# Mutating a nanobody against a Duganella lipocalin-like protein

The target is a lipocalin-like domain-containing protein from Duganella.

Target sequence: MRQLKLLLPWLLCATAGHASACAINEQDLLQSWSRSKGGDFEEFKLAREGGVRSFSSFLDHRLEMTGSWTFTKCLLHVANGSNAKLSVDYKVVSLDKGVLTLQDRDSGETSVYKRLR

Starting nanobody, numbered sequentially along the chain: QVQLQESGGGLVQPGGSLRLSCAASGFPIRFLNMGWFRQAPGKEREFVAASIRRGGSTNYADSVKGRFTISTDNAKNTVYLQMNSLNSGDTAVYYCAALDRKSRNVGSPESVLYWGQGTQVTVSS

Predicted structure:
């Protein structure tokens, strides 16, 4: 009696892990952004001129701080101009139709900003 | 450079209340985690309370939970510690602290980037 072995084709289901891709263009971040929280009006501006990436923040329309920023693979790093240890790392979760969503990578807190016009 | 200046310390009877203030300059506190530590004579500096700037999250030492409240006023760049139901174990120099946002242990003095000069609280019968 010949046993017929059914050779099932070995389907290697290679689920390649998707590398994180950033669909957000740095150019679209180059604006002033605002939100209201707890009676405070927060603003910040991201600018790039001549390769220099500058950051400014405001509370109730008064300048609080200036510094620098970098953006790589949806990670926005913001640092104080006088002390780089005073920095915040954000994940840019989304940017759509003038709404910017950031997640603070240290705390996990999500913040929603609107383009300031 | 960040500077922190405490005020509101003093002498108080057991069961009394005090409110400490910490005026910050050189950096907006809304970008920092802020805290209070204390040091009794002959003891190591110990954690009291911390405010995580985002979401209003707060942490307290077990010995002060329910009696002390930390709060912030971003427009005044000021941190407060409301201390109620004080007892003799609360006698110490109280220090305002600006905390490293990247530390996973906000209760550690190692997480502190800047210290205030301290304000004395004395609870005496």
């Amino acid at each position: 009696m010949r046993q017929l072995k059914l050779l099932l084709p070995w389907l290697l289901c290679a689920t390649a892990g998707h590398a994180s891709a950033c669909a957000i263009n740095e150019q679209d971040l180059l604006q002033s952004w605002s939100r209201s929280k707890g009676g405070d009006f927060e603003e910040f501006k991201l600018a790039r001129e001549g390769g220099v990436r500058s950051f400014s923040s405001f509370l109730d329309h008064r300048l609080e701080m200036t510094g620098s920023w970098t953006f790589t693979k949806c990670l926005l790093h913001v640092a104080n101009g006088s002390n780089a240890k005073l920095s915040v790392d954000y994940k840019v979760v989304s940017l759509d139709k003038g709404v910017l969503t950031l997640q603070d990578r240290d705390s996990g807190e999500t913040s929603v900003y609107k383009r300031l016009r | 450079q960040v500077q922190l200046q405490e005020s509101g310390g003093g002498l108080v009877q057991p069961g009394g209340s005090l409110r400490l203030s910490c005026a910050a300059s050189g950096f907006p506190i809304r970008f920092l985690n802020m805290g209070w530590f204390r040091q009794a004579p002959g003891k190591e500096r110990e954690f009291v309370a911390a405010s995580i700037r985002r979401g209003g999250s707060t942490n307290y030492a077990d010995s002060v939970k329910g009696r002390f409240t930390i709060s912030t006023d971003n427009a005044k760049n000021t941190v407060y510690l409301q201390m109620n139901s004080l007892n003799s174990g609360d006698t110490a120099v109280y220090y305002c602290a600006a905390l490293d946002r990247k530390s996973r242990n906000v209760g550690s003095p190692e997480s502190v980037l800047y210290w205030g000069q301290g304000t004395q609280v004395t609870v005496s019968s």

All structures and effects on binding here are computational calls, drawn from a model's assessment of the interface rather than from measurement.

## 1. Pro28Ala

Pro28, in the nanobody's CDR1, rests against the target's Glu64 and Met65. With alanine, the modelled interface improves, and this variant becomes the parent sequence.

Ala28 keeps only the Glu64 contact, while in CDR3, Arg101 now packs against target Asp106 and Leu113 against target Lys85. Removing the rigid proline ring may let the nanobody settle more comfortably.

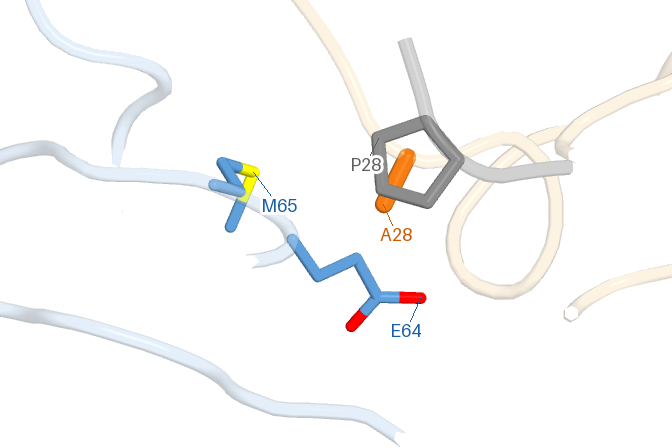
Pro28Ala beside Glu64 and Met65, with the old side chain gray, the new one orange and target residues blue. In every panel, a dashed line is a polar contact in that particular model; the text follows the consensus of the predictions, so the two can differ.

## 2. Ala28Met + Arg30Gly + Ser111Asn

Ala28 touches target Glu64, and its CDR1 neighbor Arg30 forms salt bridges with target Glu42 and Glu64. Ser111, in CDR3, has no consistent partner. By the model, this variant is far less likely to bind.

It has no reliable docking position. Losing two salt bridges is a plausible cause, though three simultaneous mutations leave that unproven.

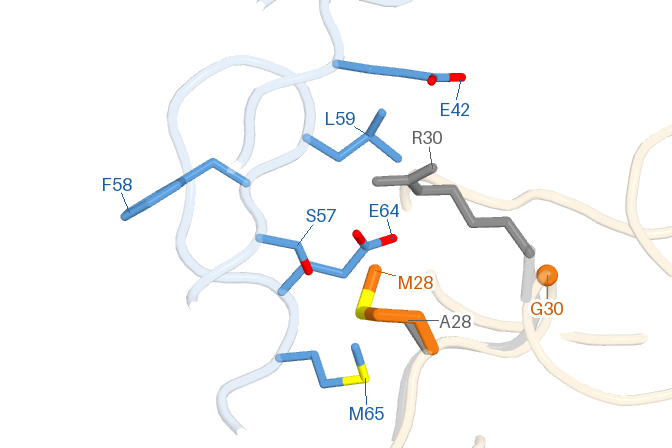
Arg30Gly and Ala28Met overlaid on the parent's pose, near target Glu42, Glu64 and Met65.

## 3. Phe27Pro + Leu113Ala

Phe27 (CDR1) lies against target Leu86, and Leu113 against target Lys85. The prediction puts this pair far behind the parent sequence.

The model cannot place it with confidence. Both mutations remove hydrophobic bulk from one target loop, and proline may also distort CDR1.

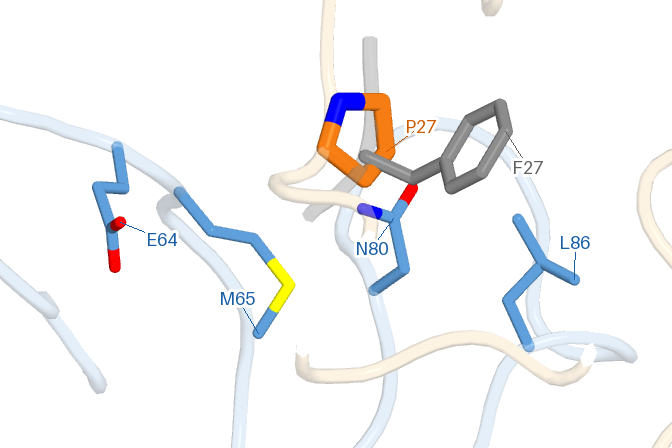
Phe27Pro with target Glu64, Met65, Asn80 and Leu86.

## 4. Arg30Lys + Arg54Glu + Arg101Gln

Arg30 bridges the target's two glutamates. Arg54 (CDR2) hydrogen-bonds to the target backbone at Asp106 and touches Ser107. Arg101 pairs with target Asp104 and Asp106 and leans on Val88. The variant is expected to be a weaker binder.

Lys30 keeps both salt bridges, and Glu54 finds target Arg35 and Lys37, although it sits near the like-charged Glu42. Gln101 only grazes the target, the pose shifts, and nanobody Arg53 and Lys102 each lose a salt bridge. The cost can't be assigned to one mutation.

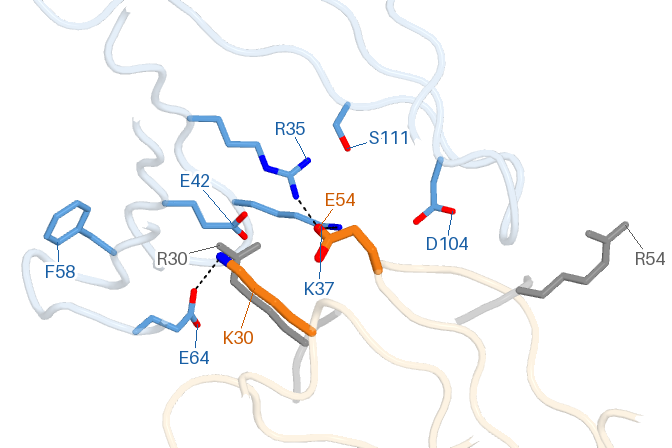
Arg30Lys and Arg54Glu with target Arg35, Lys37, Glu42 and Glu64.

## 5. Arg30Gly + Pro109Val

Arg30's charge pairs are again involved, along with CDR3's Pro109, which has no regular target contact. The modelled interface deteriorates sharply.

No convincing complex forms. Arg30Gly is shared with variant 2, which strengthens the suspicion that this acidic patch needs a positive partner.

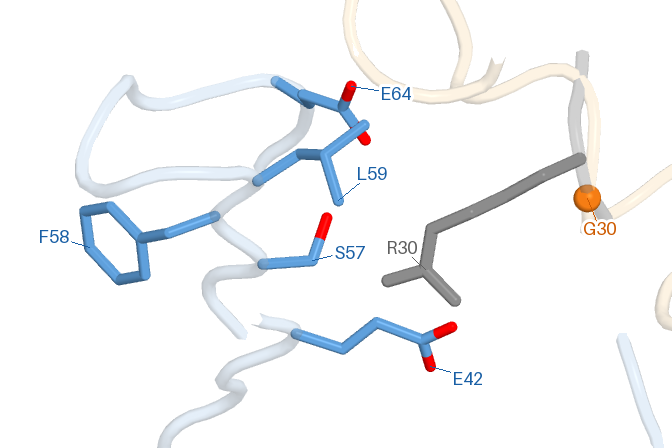
Arg30Gly near target Glu42, Leu59 and Glu64.

## 6. Phe31Leu + Tyr114Gln

Phe31 (CDR1) sits on target Ser57, Met65 and Val88. Tyr114 (CDR3) hydrogen-bonds to target Asn83 and packs against it and Leu86. This variant comes out ahead in the prediction and becomes the parent sequence.

Leu31 just brushes target Met65, Val88 and Tyr90, Gln114 scarcely reaches Asn83, and Arg30 gains packing against target Leu59. These mostly lighter contacts don't explain the gain.

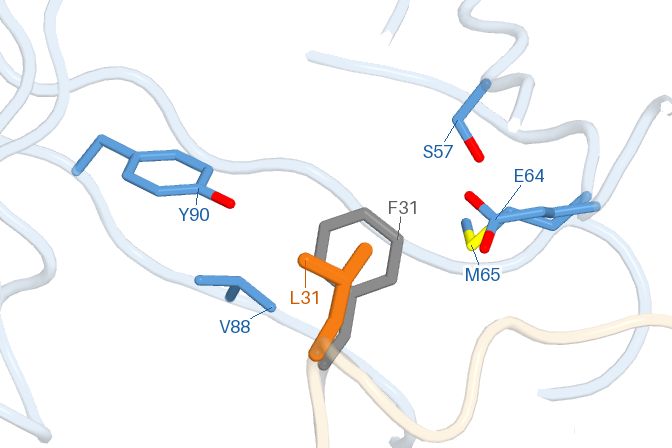
Phe31Leu among target Ser57, Met65, Val88 and Tyr90.

## 7. Ala28Val + Arg54Asp + Ala98Glu

Ala28 touches target Glu64, Arg54 rests on target Ser107, and CDR3's Ala98 skims target Leu86. The model rates binding as much less likely.

It finds no dependable pose. A charged glutamate beside hydrophobic Leu86 could be costly, as could a branched residue at 28, but neither is tested alone.

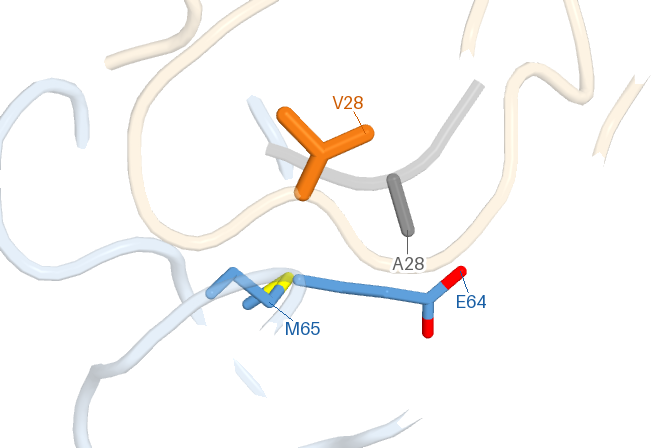
Ala28Val overlaid on the parent's pose, beside target Glu64 and Met65.

## 8. Arg54Glu + Arg101Asn + Lys102Arg

Arg54 touches target Ser107, Arg101 pairs with target Asp104 and Asp106, and Lys102 (CDR3) pairs with target Asp89. A stronger binder is expected, and all three mutations are carried forward.

Glu54 forms salt bridges with target Arg35 and Lys37, despite Glu42 nearby. Asn101 hydrogen-bonds to the backbone of target Ser87. Arg102 bonds to target Ser87 and the Lys85 backbone, and packs against Asp106. Arg30's Leu59 contact and Arg53's bridge to target Glu109 go.

Variant 4 had the same Glu54 bridges yet fell behind, so the benefit probably depends on the combination.

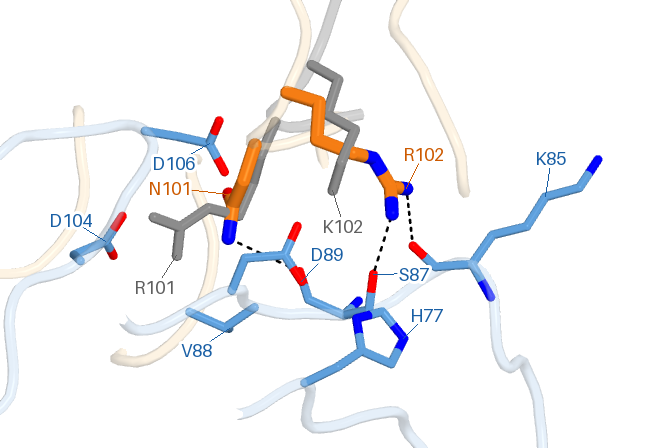
Arg101Asn and Lys102Arg with target Lys85, Ser87, Asp89, Asp104 and Asp106.

## 9. Ala28Asp + Arg30Ala + Arg53His

Ala28 and Arg30 both meet target Glu64, Arg30 also binds Glu42, and Arg53 (CDR2) forms a salt bridge with target Asp104. This variant lands far behind in the prediction.

Its placement is uncertain. Charge is the likely problem, since two arginines leave acidic partners and an aspartate arrives beside Glu64.

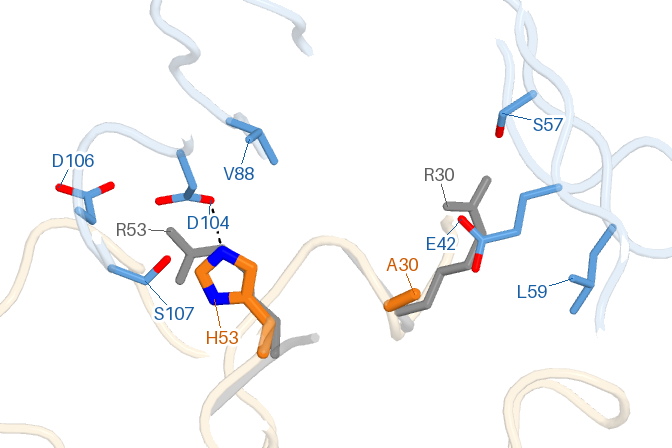
Arg30Ala and Arg53His with target Glu42, Asp104 and Asp106.

## 10. Leu32His + Leu113Tyr

Leu32 (CDR1) and Leu113 both contact target Leu86, and Leu113 also touches Lys85. The modelled interface is about as good as before, and the parent sequence stays.

His32 packs against target Leu86 and Ser87. Tyr113 keeps Lys85, and its backbone and Gln114 both hydrogen-bond to target Asn83. Arg102 loses both hydrogen bonds, so gains and losses may cancel.

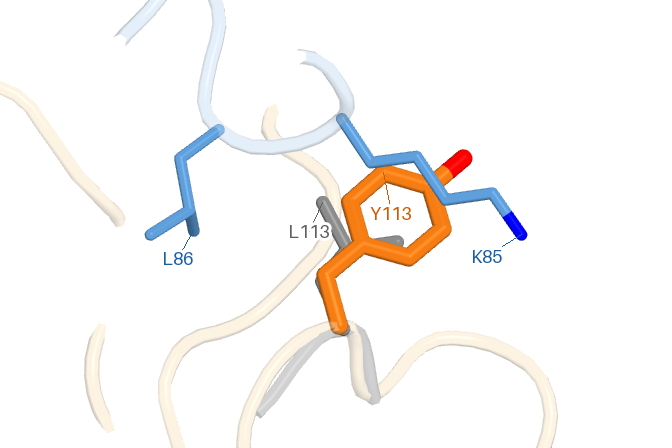
Leu113Tyr beside target Lys85 and Leu86.

## 11. Phe27Trp + Ala98Asn

Phe27 packs against target Leu86, which Ala98 only grazes. The result is expected to be a much weaker binder.

Trp27 leaves Leu86 for target Met65, Ala79 and Asn80, while Asn98 adds little. Arg53 gains target contacts, but Arg102 loses its bond to target Lys85. The larger ring may not fit where phenylalanine sits.

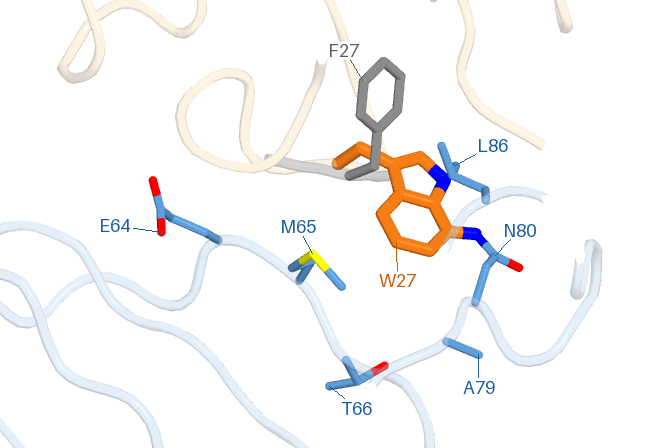
Phe27Trp with target Met65, Ala79, Asn80 and Leu86.

## 12. Arg53Lys + Asn101Arg + Arg102Lys

Arg53 pairs with target Asp104, while Asn101 and Arg102 supply the hydrogen bonds around target Lys85 and Ser87. Here the modelled interface deteriorates.

Lys53 has no stable partner. Arg101 takes over Asp104, Lys102 pairs with target Asp89 and Asp106, and Glu54 loses both salt bridges. The restored CDR3 charge pairs apparently don't make up for those losses.

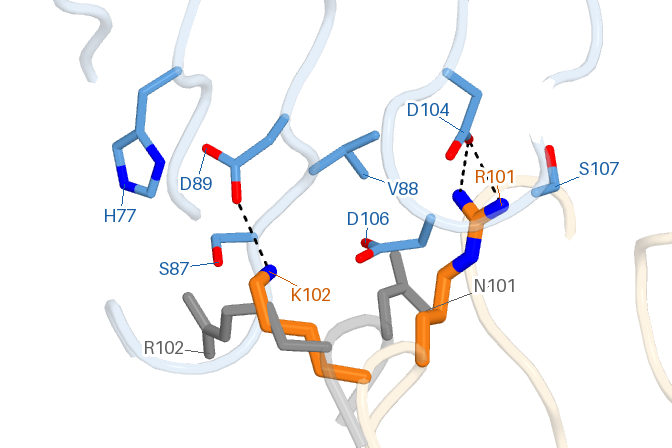
Arg102Lys and Asn101Arg with target Ser87, Asp89, Asp104 and Asp106.

## 13. Ala28Ile

Ala28's one contact is target Glu64. Isoleucine makes the nanobody less likely to bind, by the model.

Ile28 also reaches target Leu59, and Gly26 gains backbone hydrogen bonds with Glu64. However, Arg30 loses Glu64 and ends up near the positive target Arg35, while Leu32 leaves target Leu86. The extra bulk seems to displace CDR1.

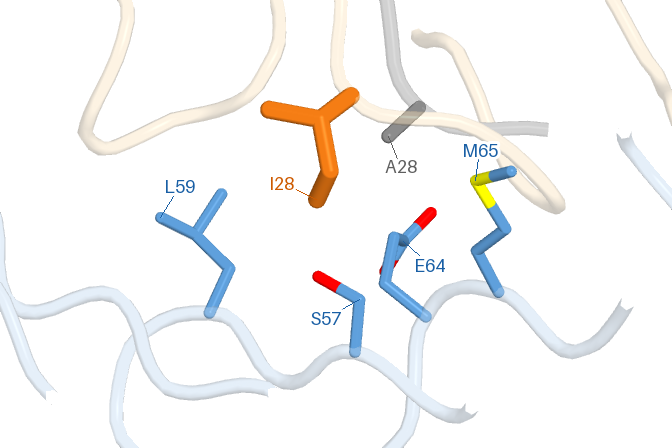
Ala28Ile with target Leu59, Glu64 and Met65.

## 14. Arg30Ser + Glu54Arg

Arg30 pairs with target Glu42 and Glu64, and Glu54 with target Arg35 and Lys37. Predicted binding drops steeply.

Ser30 makes no lasting contact, and Arg54 turns to target Ser107, packing against it and bonding to its backbone. Earlier parents tolerated Arg54, so losing Arg30 is probably the larger cost.

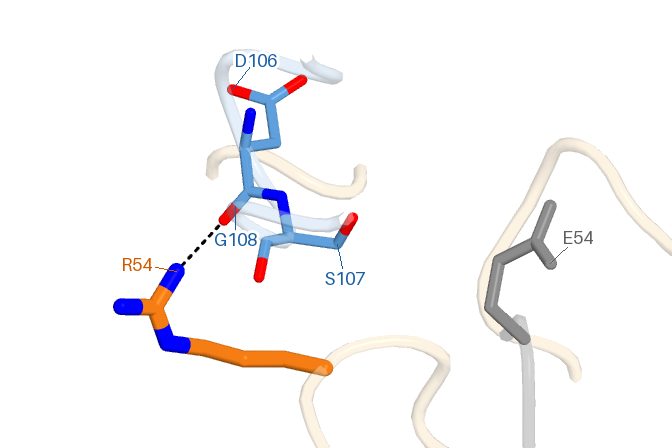
Glu54Arg near target Asp106, Ser107 and Gly108, with the parent overlaid on the new pose.

## 15. Arg53Phe

Arg53's partner is target Asp104. With phenylalanine there, the variant comes out well behind in the prediction, by a large margin.

Phe53 packs against target Tyr90 and Asp104, and CDR1 gains some contacts, but Arg102 and Leu113 both lose their hold on target Lys85. A neutral ring appears to be a poor substitute for a charge beside this aspartate.

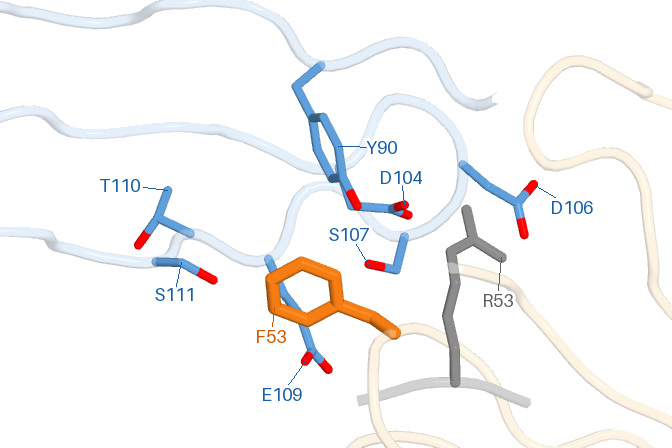
Arg53Phe with target Tyr90, Asp104 and Asp106.

## 16. Asn101Lys

Asn101 hydrogen-bonds to the backbone of target Ser87. The model expects a far weaker binder with lysine.

Lys101 forms a salt bridge with target Asp104 and touches Asp106, yet Glu54 loses Arg35 and Lys37, as in variant 12. A long positive side chain here may pull the nanobody into a position that denies Glu54 its partners.

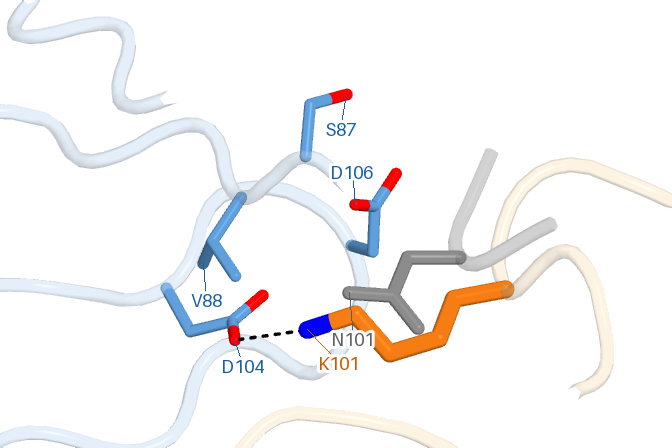
Asn101Lys with target Ser87, Val88, Asp104 and Asp106.

## 17. Leu31Phe + Asn101Lys + Arg102Lys

Leu31 lightly touches target Met65, Val88 and Tyr90, while Asn101 and Arg102 bond around target Ser87. This combination trails the parent sequence in the prediction.

Phe31 packs against target Phe55, Ser57 and Met65. Lys101 again takes Asp104, Lys102 hardly engages, and Glu54 loses Arg35. The setback is smaller than with Asn101Lys alone, so the other mutations may partly compensate.

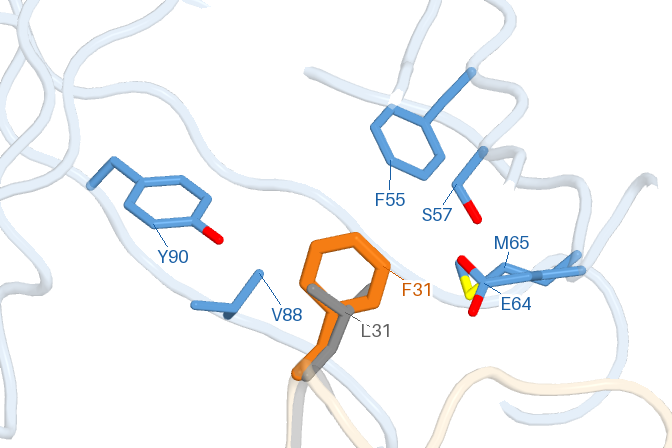
Leu31Phe among target Phe55, Ser57, Met65 and Val88.

## 18. Arg30Gly + Arg53Lys

These arginines hold target Glu42 and Glu64 (Arg30) and Asp104 (Arg53). Binding becomes far less likely, by the model.

No trustworthy pose emerges, as with every Arg30Gly variant. Lysine, which lost Asp104 in variant 12, may add to the damage.

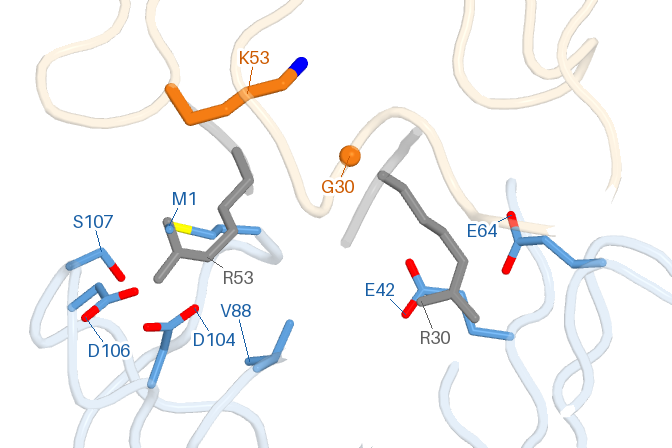
Arg30Gly and Arg53Lys with target Glu42, Glu64 and Asp104.

## What the predictions favor

The best design is variant 8, carrying Pro28Ala + Phe31Leu + Arg54Glu + Arg101Asn + Lys102Arg + Tyr114Gln. Its interface is confidently modelled and far ahead of the starting one.

Final sequence: QVQLQESGGGLVQPGGSLRLSCAASGFAIRLLNMGWFRQAPGKEREFVAASIREGGSTNYADSVKGRFTISTDNAKNTVYLQMNSLNSGDTAVYYCAALDNRSRNVGSPESVLQWGQGTQVTVSS

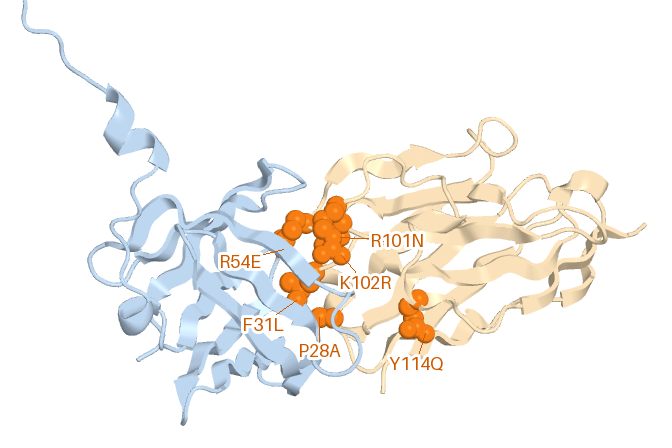
The final complex, with the target pale blue, the nanobody pale orange and mutated side chains as orange spheres.

The predictions favor matched charges on the target's strands: nanobody Arg30 against Glu42 and Glu64, Arg53 against Asp104, and Glu54 against Arg35 and Lys37. Glu54 comes out ahead together with neutral Asn101 and with Arg102, which hydrogen-bond around target Lys85 and Ser87.

Target Leu86 anchors a hydrophobic contact made by nanobody Val2, Phe27, Leu32 and Leu113. Phenylalanine looks best at 27, whereas 32 and 113 together tolerate histidine and tyrosine. Position 28 does best with a small alanine, and the aromatics at 31 and 114 appear dispensable.

The predictions disfavor removing the charge at 30 or 53, adding bulk at 27 or 28, and pairing Glu54 with a positive residue at 101. Arg30 is never mutated alone, but every variant without a positive charge there falls far behind.